Variants of a minibinder against KdpE

The target is the KDP operon transcriptional regulatory protein KdpE from Escherichia coli.

Target sequence: MTNVLIVEDEQAIRRFLRTALEGDGMRVFEAETLQRGLLEAATRKPDLIILDLGLPDGDGIEFIRDLRQWSAVPVIVLSARSEESDKIAALDAGADDYLSKPFGIGELQARLRVALRRHSATTAPDPLVKFSDVTVDLAARVIHRGEEEVHLTPIEFRLLAVLLNNAGKVLTQRQLLNQVWGPNAVEHSHYLRIYMGHLRQKLEQDPARPRHFITETGIGYRFML

Starting binder sequence: SEKERKKRARIKQLRKDMKDYAAYIIKKVRKAKSKEEKARILNILKEAMEFYNRPIEEVENAQ

All structures and binding outcomes here are computed predictions, with no experimental measurements behind them.

Step 1. Q: D20, in the binder's first helix, only grazes target A12. Does binding get worse or better with D20->F?
A: Worse, most likely. F20 rests against target Q11 and A12, and binder I41 meets target P102. These added contacts do not explain the loss, and the starting design remains the current lead.

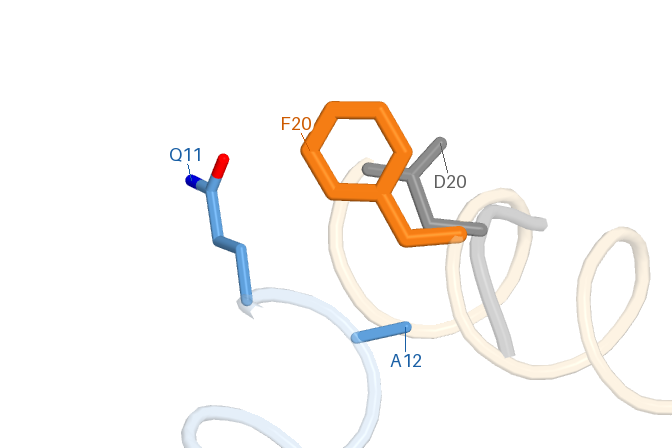
D20->F beside target Q11 and A12, with the old side chain gray, the new one orange and target residues blue. Here and below, any dashes link polar atoms that lie close in one sampled model; the text counts only contacts that most of the models share.

Step 2. Q: Binder I25 and K28 lie against target P102, while E47, in the second helix, touches target G104 and I105 and hydrogen-bonds to the I105 and G106 backbone. Do I25->L, K28->E and E47->N together cost any binding?
A: No, predicted binding holds. L25 and E28 still reach P102, but N47 has no lasting contact. A new hydrogen bond from binder R40 to the P102 backbone may compensate. The swaps are not kept.

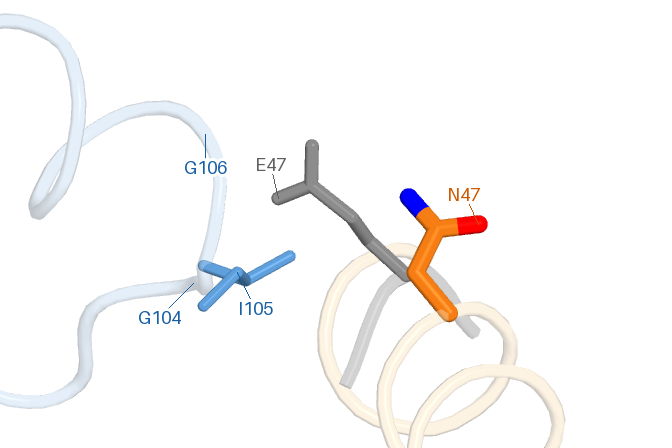
E47->N beside target G104, I105 and G106.

Step 3. Q: How is binding affected by E47->N alone, at the position that meets target G104, I105 and G106?
A: Hardly at all, in the model. N47 again gives up the packing and backbone hydrogen bonds, which suggests that they contribute little overall. The current lead stays.

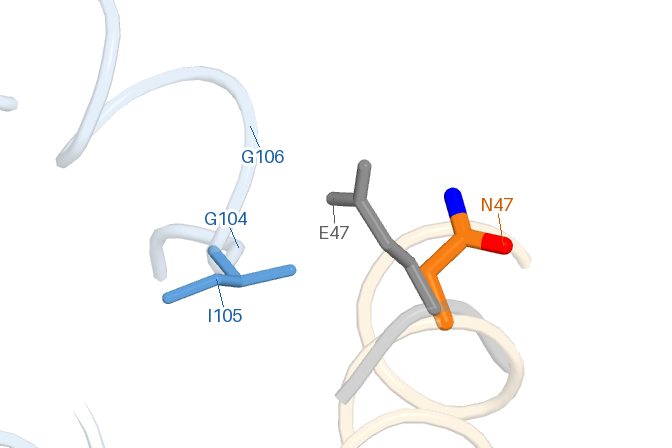
The single swap E47->N near target G104, I105 and G106.

Step 4. Q: Binder Y24, in the first helix, sits against target I13 and P102. Does Y24->K raise, lower or preserve binding?
A: It lowers predicted binding sharply and is dropped. K24 forms a salt bridge with target E10 and touches A12 and I13, but neither it nor binder I25 packs against P102 now. An exposed charge pair is probably a poor substitute for that nonpolar packing.

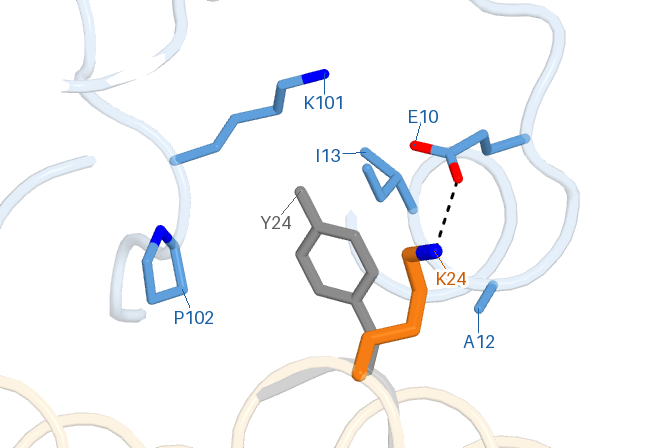
Y24->K among target E10, A12, I13, K101 and P102.

Step 5. Q: Binder Y24 covers target I13 and shares P102 with its neighbor I25. Does the variant with Y24->V and I25->A bind more tightly than the current lead?
A: No, binding is expected to be weaker, so the pair is left out. V24 only brushes target E10 and A12, and A25 scarcely reaches P102. Shrinking both side chains probably leaves this patch poorly covered, though neither swap can be blamed alone.

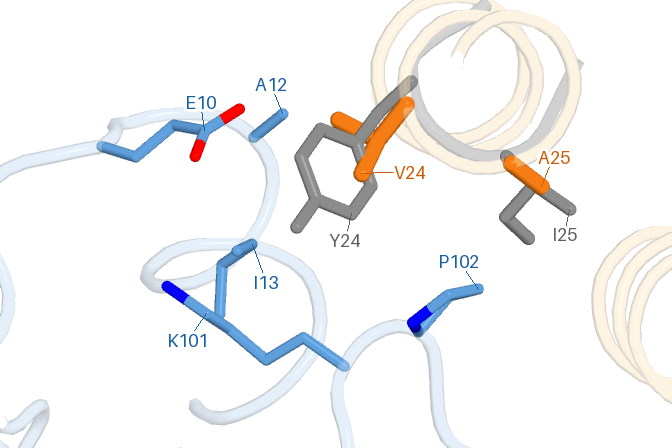
Y24->V and I25->A with target E10, A12, I13, K101 and P102.

Step 6. Q: Binder K28 contacts target P102, and E37, in the second helix, just brushes target R81. Is binding preserved, improved or reduced following K28->Q and E37->D?
A: Slightly improved, by prediction. Q28 stays against P102, while D37 forms a salt bridge with R81. The shorter acid may place its charge better, but the two effects are not separated. Both swaps enter the current lead.

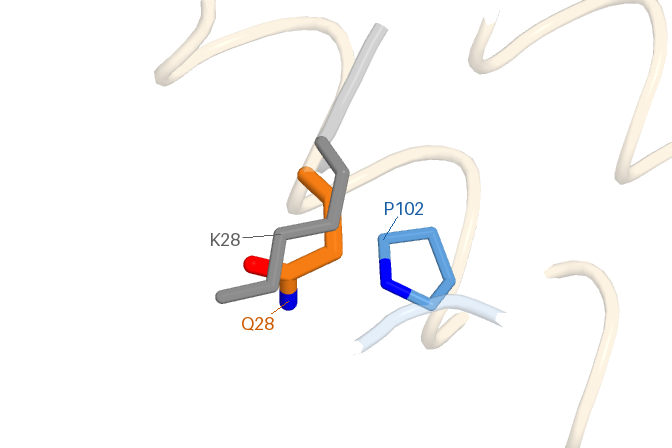
K28->Q beside target P102.

Step 7. Q: Binder M18, in the first helix, has no regular target contact, I25 touches target P102, and E47 meets target G104 through G106. Does binding get worse or better with M18->K, I25->L and E47->T?
A: Better, most likely, and all three are carried forward. L25 stays on P102, while K18 and T47 make no lasting contact. Binder R40 gains a hydrogen bond to the P102 backbone and I44 reaches target G104, though binder Y21, Y24 and A48 give up some contacts. The helices may settle more favorably, but no single swap can be credited.

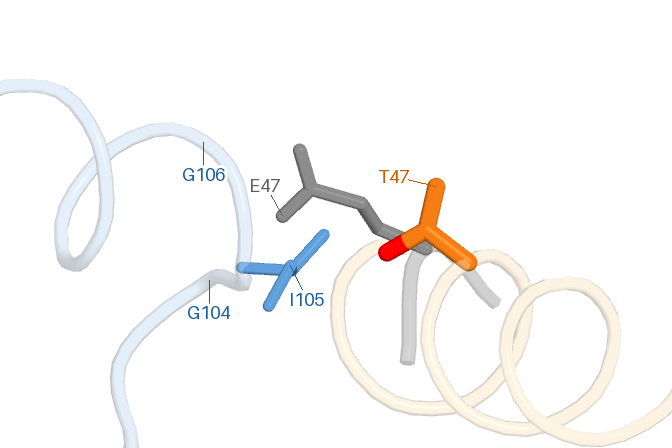
E47->T beside target G104, I105 and G106.

Step 8. Q: Binder R40, in the second helix, hydrogen-bonds to the target's P102 backbone but lies against the similarly charged R81. Does R40->Y cost any binding?
A: No cost is predicted. Y40 rests against R81 and hydrogen-bonds to target E107. Relief from repulsion and the new bond may balance the lost one. The current lead keeps R40.

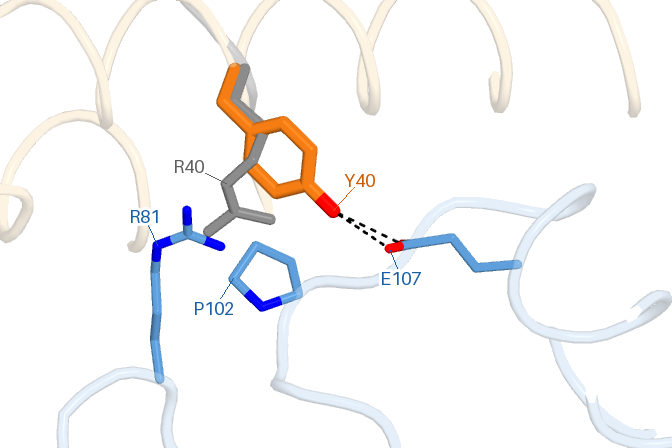
R40->Y with target R81, P102 and E107.

Step 9. Q: Binder P55, late in the second helix, scarcely reaches target T19. How is binding affected by P55->V?
A: Positively, according to the prediction. V55 packs against T19, plausibly because its branched nonpolar side chain fits there better. Replacing proline also restores a backbone NH, which may steady the helix. V55 joins the current lead.

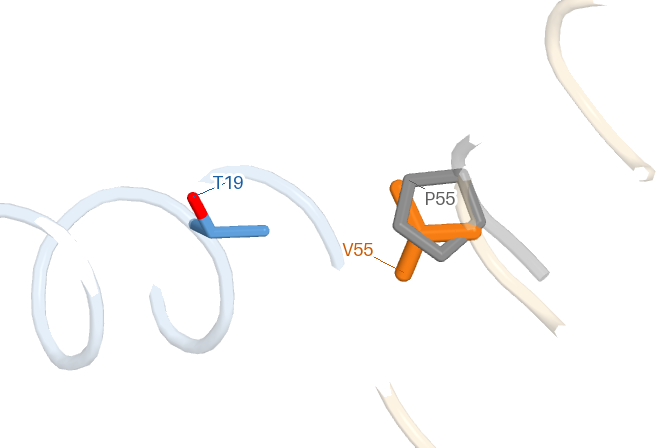
P55->V beside target T19.

Step 10. Q: Binder I41, in the second helix, leans on target P102. Does I41->T raise, lower or preserve binding?
A: It preserves modelled binding. T41 still touches P102, and binder R40 gains a salt bridge with target E107. The position seems to tolerate a smaller, more polar side chain, but I41 stays.

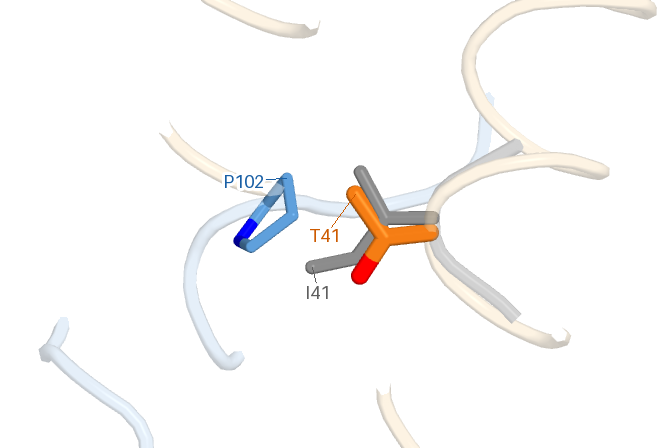
I41->T beside target P102.

Step 11. Q: Binder R30, in the first helix, makes no sustained target contact. Does the R30->K variant bind more tightly than the current lead?
A: No, predicted binding is essentially unchanged. K30 keeps the charge and likewise has no target partner. The salt bridge from binder D37 to target R81 disappears, hinting that it is dispensable. The swap is not adopted.

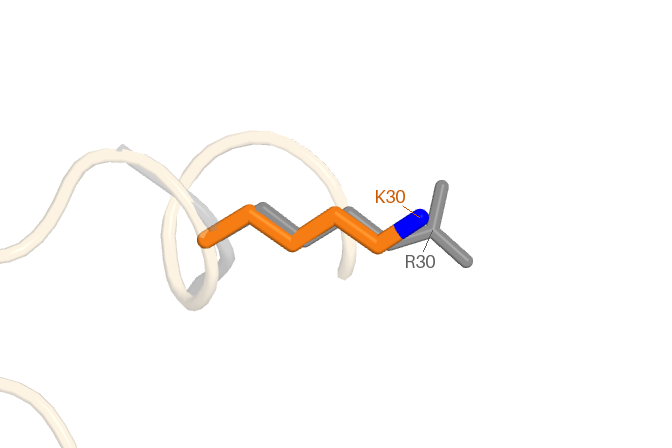
R30->K, with no target residue close enough to be drawn.

Step 12. Q: Binder Q13, in the first helix, grazes target R15, while F51, in the second, nestles among target F16, T19, A20 and I105. Is binding preserved, improved or reduced following Q13->Y and F51->I?
A: Preserved, in the model. Y13 finds no steady partner, and I51 keeps the ring's contacts except T19. Binder A48 and Y52 gain interactions with F16. A branched hydrophobic residue apparently can serve this patch, but neither swap is kept.

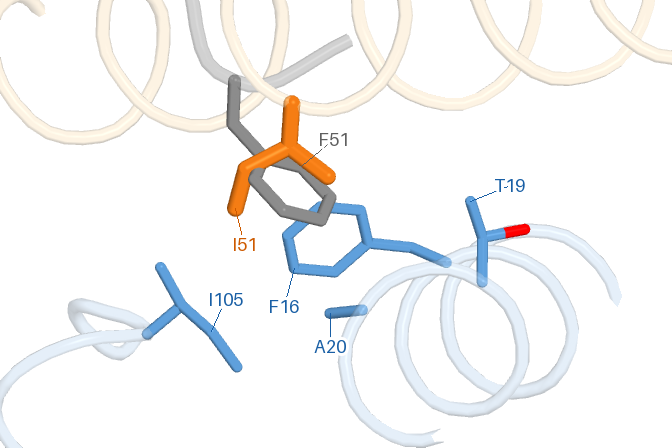
F51->I among target F16, T19, A20 and I105.

Step 13. Q: Binder D20 lightly touches target A12, and N53, in the second helix, has no regular target partner. Does binding get worse or better with D20->N and N53->D?
A: Most likely neither. N20 still only skims A12 and D53 stays unengaged, so these similarly sized replacements probably matter little. The current lead is unchanged.

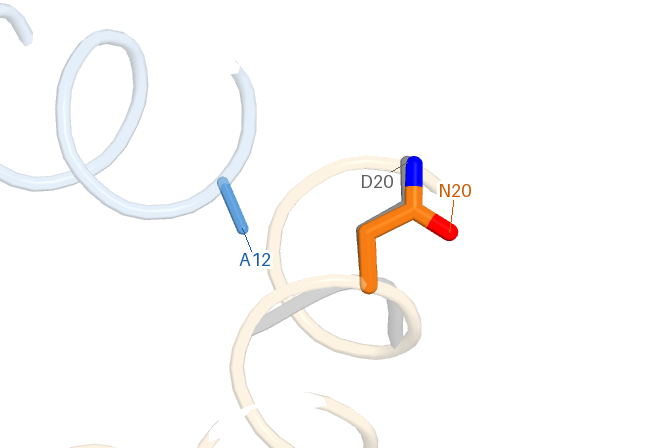
D20->N beside target A12.

Step 14. Q: Binder Q28 and I41 contact target P102, and D37 pairs with target R81. Do Q28->E, D37->N and I41->V cost any binding?
A: No, computed binding holds. E28 and V41 both remain on P102, and binder Y24 regains it. Neutral N37 loses the salt bridge, again suggesting that it is optional. None of these swaps is carried forward.

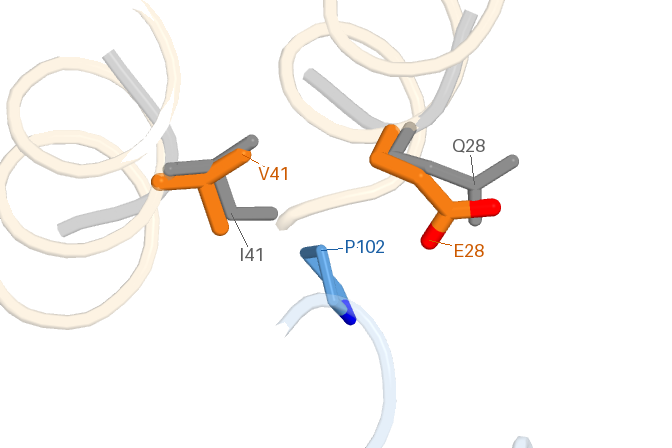
Q28->E and I41->V around target P102.

Step 15. Q: Binder Y21 covers target A12, I13 and F16, Y24 touches target I13, and F51 meets target F16, T19, A20 and I105. How is binding affected by Y21->M, Y24->L and F51->R?
A: Very negatively, by prediction, and the variant is dropped. It cannot be placed reliably on the target, so its contacts are unknown. Removing three rings while bringing a charge to a largely nonpolar patch probably disrupts the interface core, though each swap's share is unclear.

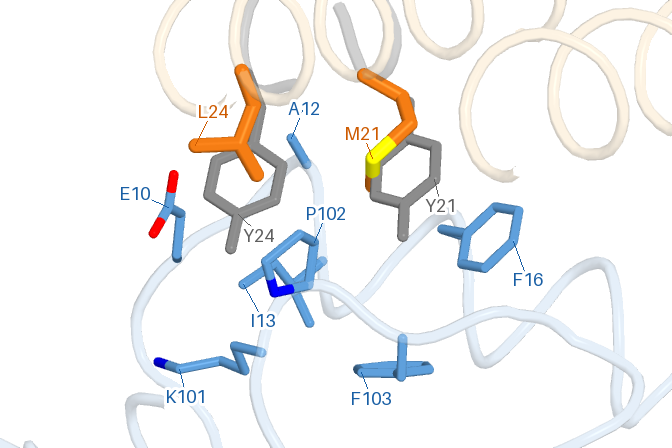
Y21->M and Y24->L with target E10, A12, I13, F16, K101, P102 and F103.

Step 16. Q: Binder Q13 makes only glancing contact with target R15. Does Q13->D raise, lower or preserve binding?
A: It is expected to preserve it. Despite its opposite charge, D13 also just skims R15, perhaps being too short to form a salt bridge. Q13 is retained.

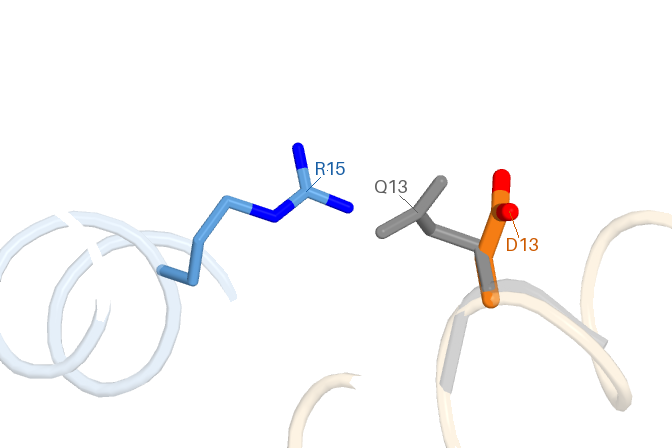
Q13->D beside target R15.

Step 17. Q: Binder D20 grazes target A12, Y24 rests on target I13, and I41 touches target P102. Does the variant with D20->F, Y24->V and I41->V bind more tightly than the current lead?
A: No, modelled binding is about the same, and the swaps are not kept. F20 brushes A12, V24 meets target E10, and V41 stays on P102. D20->F fares worse in step 1, as does Y24->V paired with I25->A in step 5. The surrounding sequence, including L25, may matter, but the contacts do not settle why.

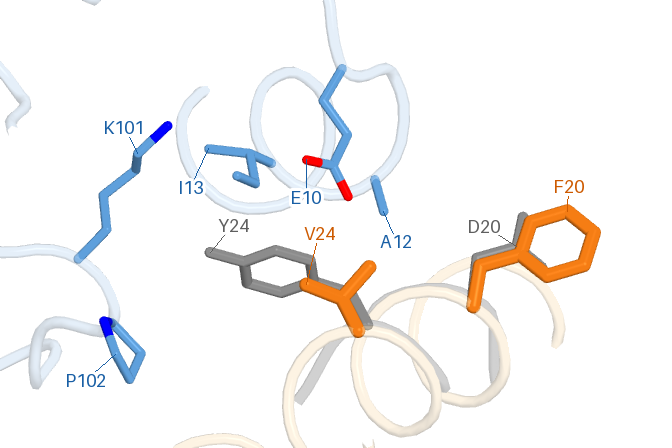
Y24->V and D20->F with target E10, A12, I13, K101 and P102.

Step 18. Q: Binder Q28 lies against target P102. Is binding preserved, improved or reduced following Q28->E alone?
A: Preserved, the prediction says. E28 keeps that contact, although binder D37 loses its salt bridge with target R81. Lysine, glutamine and glutamate all reach P102, so their carbon stems may matter more than their charge. Q28 stays.

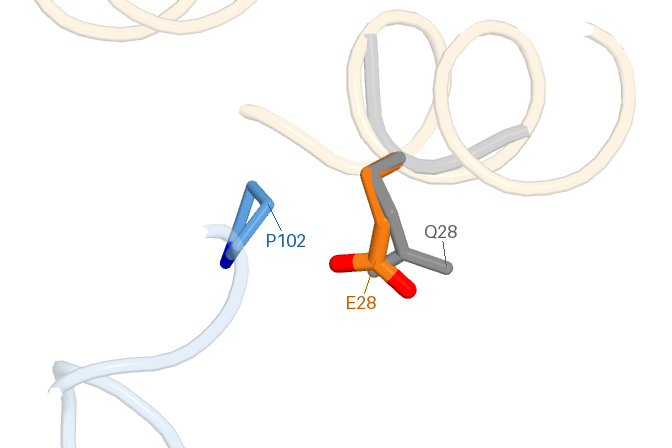
Q28->E beside target P102.

Step 19. Q: Binder R10, in the first helix, has no lasting target contact. Does binding get worse or better with R10->E?
A: Most likely neither. The glutamate also finds no steady partner, so the charge reversal is probably too peripheral to matter. It is not adopted.

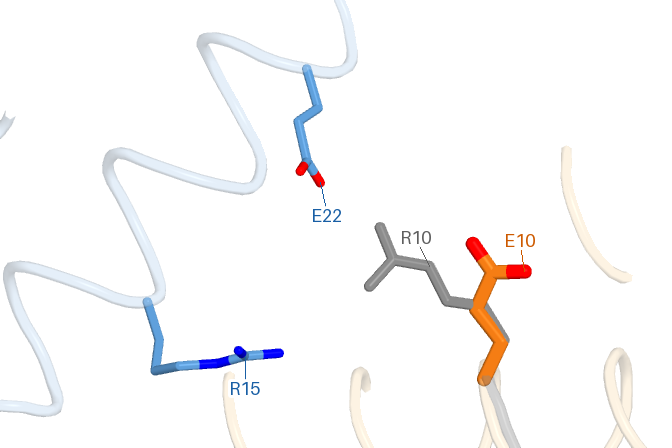
Binder swap R10->E with target R15 and E22.

The best design overall is the one from step 9, carrying M18->K, I25->L, K28->Q, E37->D, E47->T and P55->V. It is predicted to bind far better than the start, with a confidently modelled interface.

Final binder sequence: SEKERKKRARIKQLRKDKKDYAAYLIKQVRKAKSKEDKARILNILKTAMEFYNRVIEEVENAQ

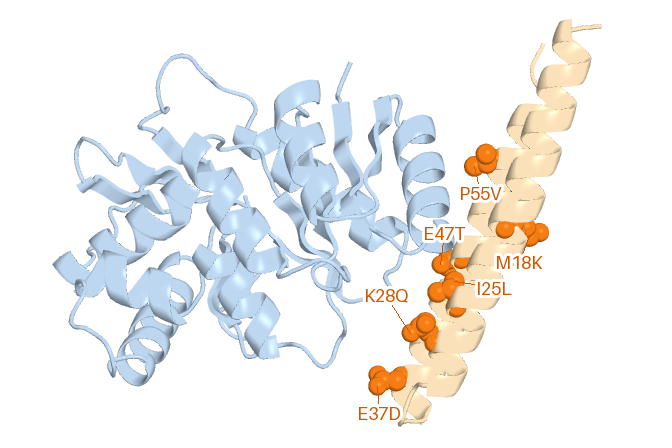
The final complex, with the target pale blue, the binder pale orange and side chains that differ from the start as orange spheres.

Against KdpE, the predictions favor a hydrophobic face spanning the target helix around I13, F16 and T19 and the nearby P102 loop. Binder Y21, Y24, F51 and Y52 supply rings against the helix, with isoleucine tolerated at 51 and valine preferred to proline at 55. Aliphatic L25, I41 and I44 cover the loop, helped by a long side chain at 28.

Around that core, binder D17 pairs with target R15, and R40 hydrogen-bonds to the target's P102 backbone. That bond, the D37 salt bridge and the original E47 hydrogen bonds all appear replaceable or optional. The predictions argue against lysine at 24, shrinking 24 and 25 together, or stripping the rings from 21, 24 and 51 while placing a charge at 51.